Fitting a small helical binder to an anti-sigma factor antagonist

An arginine sits on a helix of this Streptomyces anti-sigma factor antagonist, its positive charge conspicuous among the valine, leucine and threonine side chains nearby. That helix is part of the site covered by a 71-residue minibinder, which lays two helices of its own against the target.

The target sequence: MDGEMAVRQEHGALVVAATGPLDIDNVAPLGETLQKAAEDGVARVVVDLSAVTFADSSTVNVLIQAHDALGPALRLAAPSAVLARLFTLTGLDTVLPLYESVAEALDAEPPAPLGAEDGEREG

The starting binder: HRSSMSITELYLEYYNKFAENFFRDYREEYEKYKGEESPEEILEKFLEENKEKVKEIEEMVEEIKEEARRQ

Every structure and binding outcome here is a prediction, with no affinity measurement behind it. Each variant is compared with the reference, the best design so far, and its swaps carry forward only if it becomes the new reference. All swaps are in the binder.

The first variant changes tyrosine 15 to serine and proline 39 to glutamine. Tyr15 rests against target Val60 and hydrogen bonds to Thr90, while Pro39 touches target Thr53. The resulting binder is a weaker predicted hit than the reference. Ser15 hydrogen bonds to target Asn61, and Gln39 meets target Val82. Binder Tyr11 takes over the missing ring's contacts, perhaps without fully compensating.

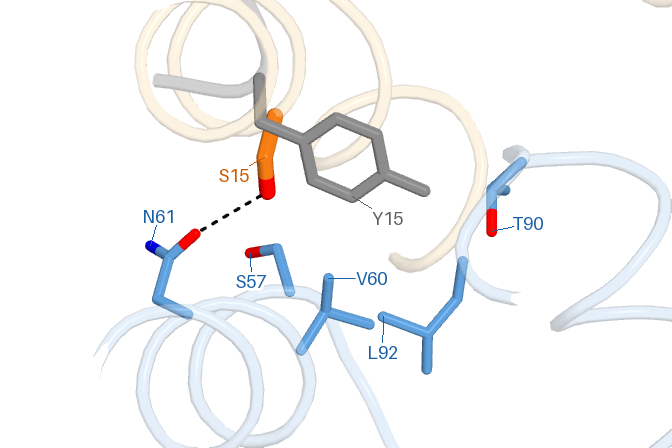
Tyrosine 15 to serine, with the old side chain gray, the new one orange, and target residues including Val60, Asn61 and Thr90 blue. Here and below, any dashes link polar atoms that lie close in one sampled model; the text follows the consensus of the predictions, so the two can differ.

Next come glutamate 40 to arginine and valine 61 to leucine. Glu40 grazes target Ala81 and Val82, and Val61 sits against target Thr90. Honestly, this mutant looks like a big step backward in predicted binding. No reliable bound structure emerges, so crowding by the larger leucine is only a guess.

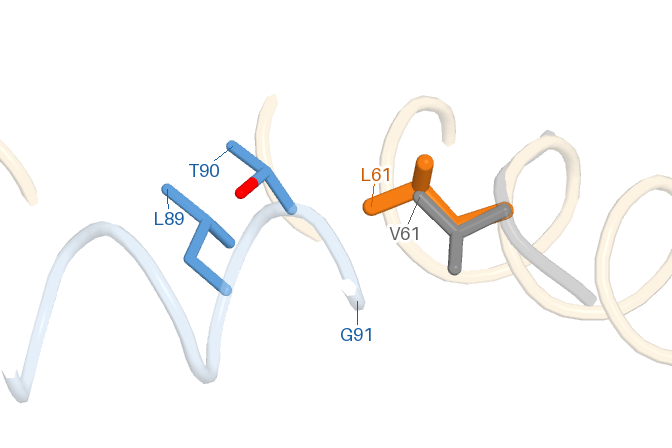
Valine 61 to leucine, overlaid on the reference pose beside target Leu89, Thr90 and Gly91.

Another variant pairs tyrosine 11 to lysine with leucine 43 to arginine. Tyr11 contacts target Leu92 and Val95 and hydrogen bonds to the Gly91 backbone; Leu43 lies against target Val82, Arg85 and Leu86. Versus the reference, it is predicted to bind far worse. Its placement is uncertain, but both swaps plausibly put charge against greasy surfaces.

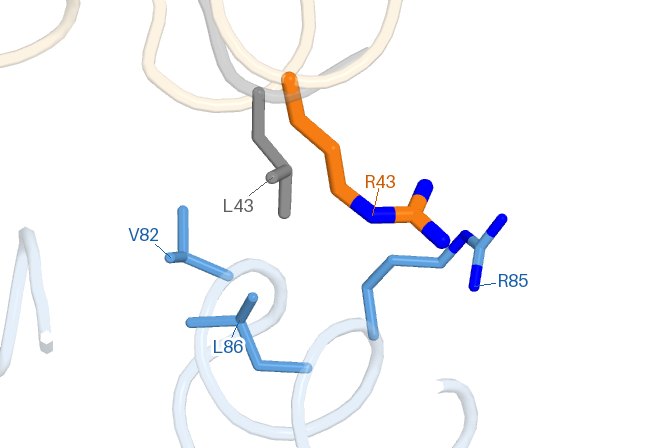
Leucine 43 to arginine, overlaid on the reference pose beside target Val82, Arg85 and Leu86.

Phenylalanine 22 to arginine and phenylalanine 23 to serine change adjacent rings, the first touching target Leu89 and the second target Asp56 and Ser57. Here's the takeaway: predicted binding deteriorates sharply. There is no trustworthy pose to inspect, though losing both rings probably removes much of the first helix's packing surface.

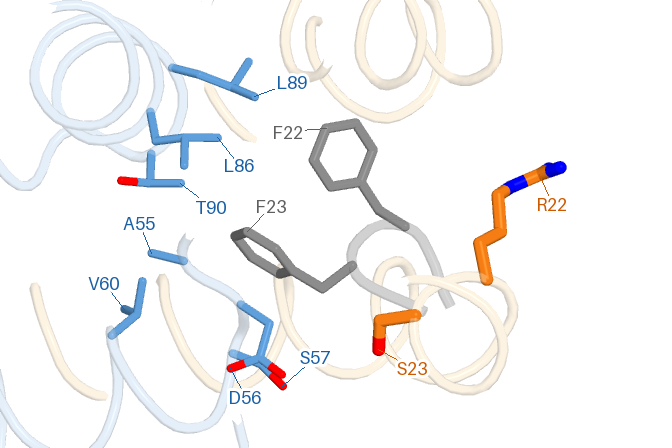
Phenylalanine 22 to arginine and phenylalanine 23 to serine, overlaid on the reference pose near target Asp56, Ser57 and Leu89.

Arginine 27 to methionine comes with lysine 65 to arginine. Arg27 leans on target Phe54 and forms salt bridges with Asp23 and Asp25, while Lys65 skims target Gly91 and Thr94. This binder is predicted to be a comparable hit to the reference. Met27 keeps only the Phe54 contact. Arg65 touches target Thr94, hydrogen bonds to the Thr88 backbone and pairs with Asp93, so gains at one end may offset losses at the other.

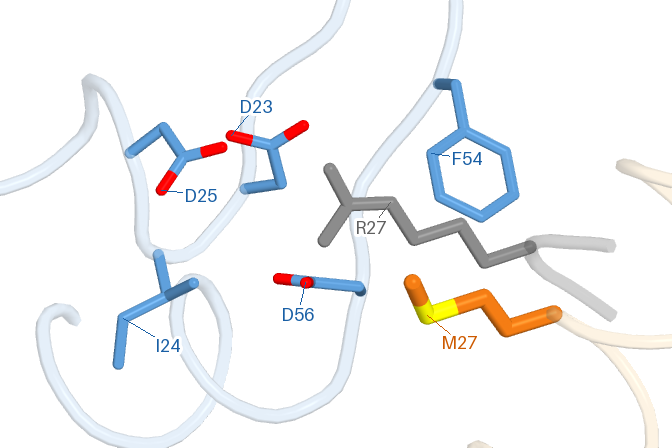
Arginine 27 to methionine near target Asp23, Asp25 and Phe54.

The next swaps are threonine 8 to lysine and leucine 12 to tyrosine. Thr8 touches target Ile64 and His67 and hydrogen bonds to Asp68; Leu12 meets target Asn61, Ile64 and Gln65. In the prediction, this mutant looks like a wash. Lys8 keeps target Ile64 and forms a salt bridge with Asp68, possibly making up for Tyr12, which finds no lasting contact.

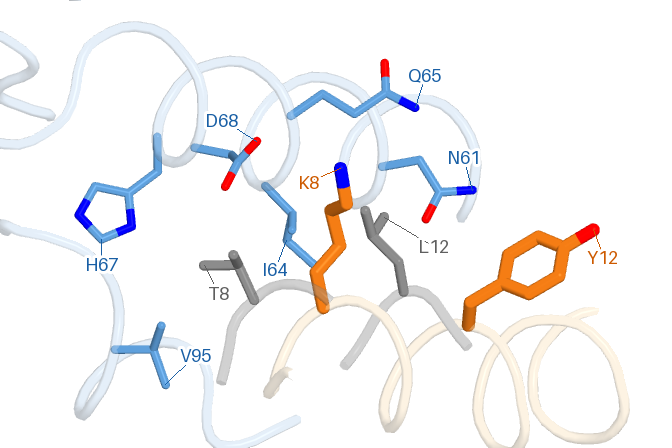
Threonine 8 to lysine and leucine 12 to tyrosine near target Asn61, Ile64 and Asp68.

Threonine 8 to methionine revisits that spot by target Ile64, His67 and Asp68, alongside leucine 47 to glutamate, where the leucine rests on target Arg85. Versus the reference, this variant is predicted to bind better, and it becomes the new reference. Met8 lies against target His67 and Val95. Glu47 touches target Leu89 and forms a salt bridge with Arg85, which now also pairs with binder Glu58. Both the longer nonpolar reach and the matched charges could help, and their effects cannot be separated.

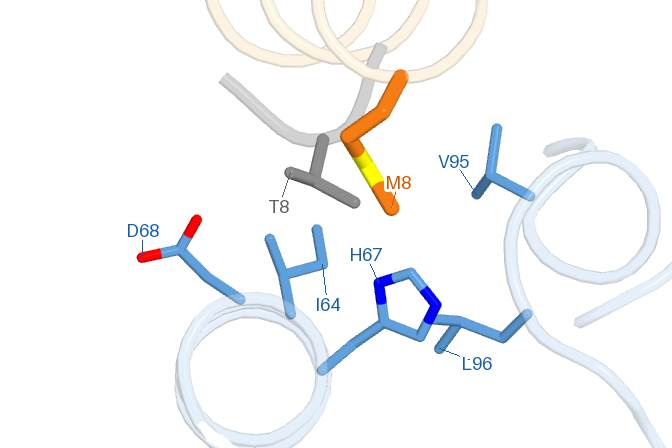
Threonine 8 to methionine near target Ile64, His67 and Val95.

Glutamate 20 to lysine and arginine 24 to aspartate reverse two charges that have no consistent target contact. The takeaway is that computed binding deteriorates badly. Both new residues reach target Ser57, which binder Phe23 no longer touches. Asp24 also lands near target Asp56, suggesting repulsion between the two acids.

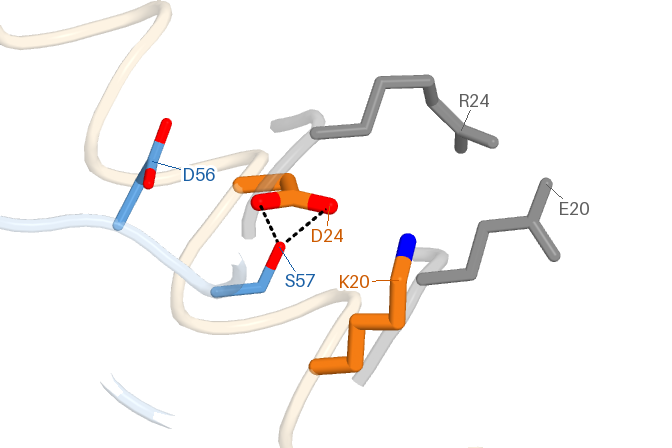
Glutamate 20 to lysine and arginine 24 to aspartate near target Asp56 and Ser57.

Glutamate 47 to aspartate and glutamate 58 to lysine alter two residues that each pair with target Arg85 and touch Leu89. The binder with these swaps is a weaker predicted hit than the reference. Asp47 retains both contacts, whereas Lys58 trades them for target Thr90. A positive charge may be unwelcome near the target's arginine, though the shorter acid could also matter.

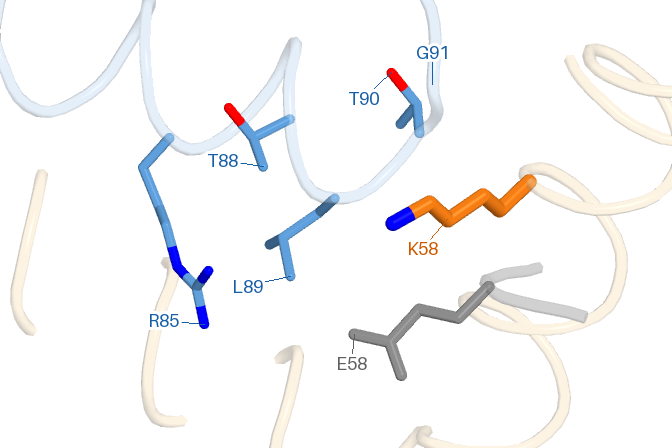
Glutamate 58 to lysine near target Arg85, Leu89 and Thr90.

Now take leucine 43 to tyrosine and lysine 65 to tyrosine. In the reference, Leu43 meets target Val82 and Arg85, and Lys65 meets target Thr94. This mutant looks like a long step backward in modelled binding. Tyr43 contacts target Arg85 and Leu86 but leaves Val82, while Tyr65 only brushes the target. The ring at 43 may be too bulky.

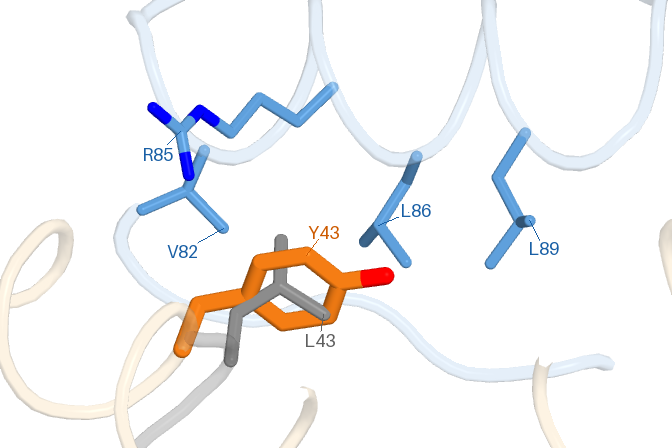
Leucine 43 to tyrosine near target Val82, Arg85 and Leu86.

Arginine 27 to histidine is paired with isoleucine 57 to asparagine. Arg27 currently touches target Phe54 and bridges to Asp56, while Ile57 grazes target Leu89 and Thr90. Versus the reference, the pair is expected to bind worse. His27 keeps Phe54 without the bridge, Asn57 skims Leu89, and binder Phe23 loses target Asp56 and Ser57. The earlier methionine variant held level without a bridge at 27, so the newly polar residue at 57 may share the blame.

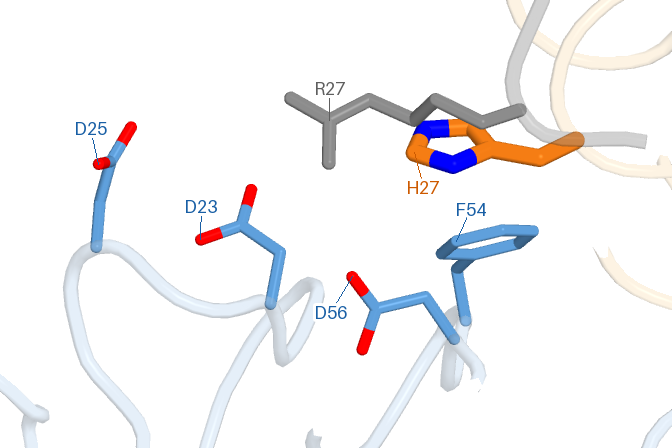
Arginine 27 to histidine near target Asp23, Phe54 and Asp56.

Next are phenylalanine 23 to glutamate and valine 61 to glutamate. Phe23 spans target Asp56, Ser57, Val60 and Leu86, and Val61 covers target Thr90 and Gly91. Here's the takeaway: predicted binding deteriorates steeply. The binder cannot be placed with confidence, but burying two acids, one beside target Asp56, would probably be costly.

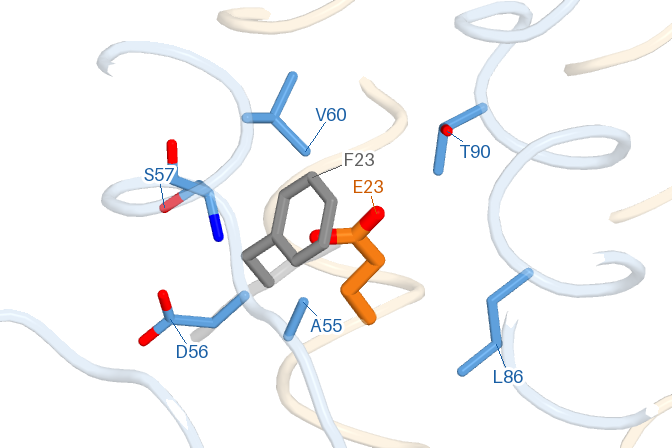
Phenylalanine 23 to glutamate, overlaid on the reference pose near target Asp56, Val60 and Leu86.

Tyrosine 26 to valine comes with glutamate 47 to tryptophan. Tyr26 touches target Phe54 and Leu86, and Glu47 engages target Arg85 and Leu89. This binder is a much weaker predicted hit than the reference. Val26 reaches only Phe54. Trp47 spreads over target Arg85, Leu86 and Leu89, but both salt bridges to that arginine vanish. The shorter reach, the lost charge pairing or both could be responsible.

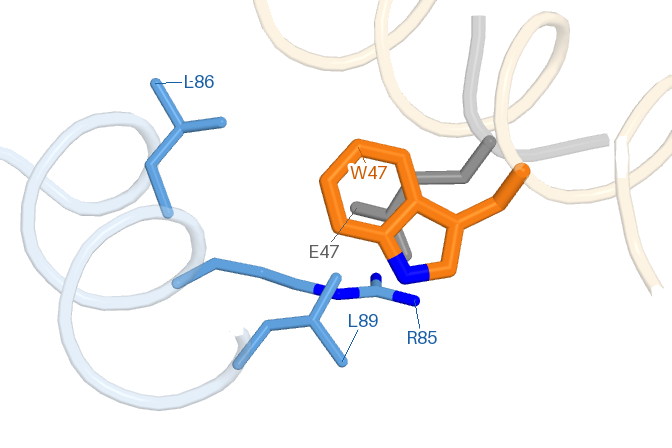
Glutamate 47 to tryptophan near target Arg85, Leu86 and Leu89.

Another variant combines methionine 8 to threonine with leucine 43 to phenylalanine. Met8 rests on target His67 and Val95, and Leu43 on target Val82 and Arg85. Honestly, the prediction looks like a major step backward. Thr8 scarcely reaches Val95. Phe43 keeps the leucine's partners and adds target Leu86, while binder Glu47 loses target Leu89. A ring at 43 is again suspect, but so is the lost packing at 8.

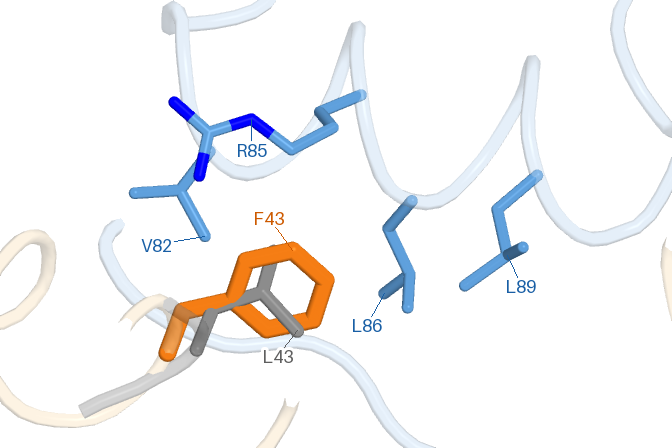
Leucine 43 to phenylalanine near target Val82, Arg85 and Leu86.

Tyrosine 26 to leucine and proline 39 to alanine replace the ring on target Phe54 and Leu86 and the proline on target Thr53. Versus the reference, this variant is computed to bind far worse. Ala39 moves to target Val82, and Leu26 touches only Phe54. Like valine, leucine misses target Leu86, which suggests that the tyrosine's span matters.

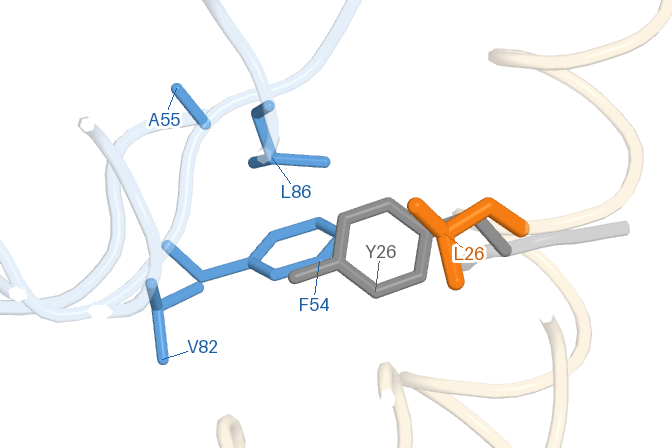
Tyrosine 26 to leucine near target Phe54 and Leu86.

Tyrosine 14 to histidine is paired with glutamate 58 to glutamine. Tyr14 hydrogen bonds to the backbone of target Thr90, while Glu58 bridges to target Arg85 and touches Leu89. The takeaway here: predicted binding improves, and both swaps join the reference. His14 makes no persistent target contact. Gln58 hydrogen bonds to the backbone of target Thr88 and Leu89. Its amide can donate hydrogen bonds as glutamate cannot, plausibly a good trade while Glu47 still pairs with the arginine, although His14 may contribute indirectly.

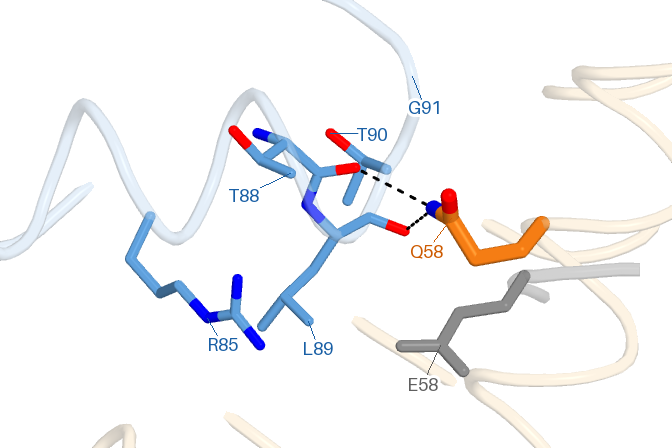
Glutamate 58 to glutamine near target Arg85, Thr88 and Leu89.

That variant is the best overall, with a confidently modelled interface and far better predicted binding than the start. It carries threonine 8 to methionine, tyrosine 14 to histidine, leucine 47 to glutamate and glutamate 58 to glutamine.

The final binder: HRSSMSIMELYLEHYNKFAENFFRDYREEYEKYKGEESPEEILEKFEEENKEKVKEIQEMVEEIKEEARRQ

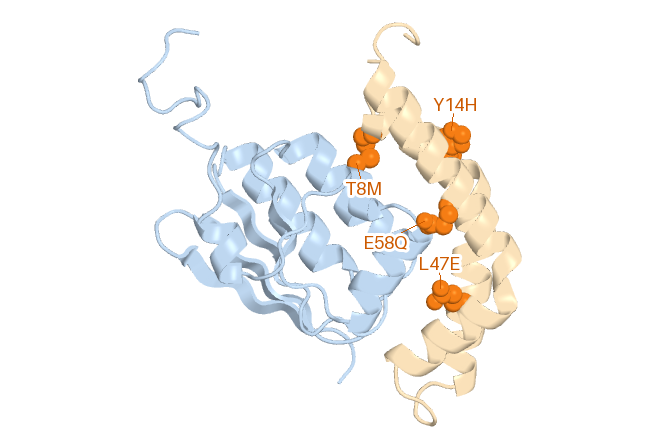
The whole final complex, with the target pale blue, the binder pale orange and the side chains that differ from the start as orange spheres.

Because the swaps come in pairs, lessons about single positions remain inferences. Along the binder's first helix, the predictions favor large nonpolar and aromatic side chains: Met8 and Tyr11 around target Val95, Tyr15 on target Val60 and Ile64, Phe22 and Phe23 by target Leu86, and Tyr26 spanning target Phe54 and Leu86. Along the second, they favor modest aliphatic residues at 43 and 61, an acid at 47 facing target Arg85, and a neutral amide at 58 for the target's backbone.

They disfavor shrinking those aromatic residues, putting charge into the nonpolar contacts at binder positions 11, 22, 23, 43 and 61, and fitting a ring at 43. They also argue against like charges across the interface, whether an acid beside target Asp56 or a base beside target Arg85.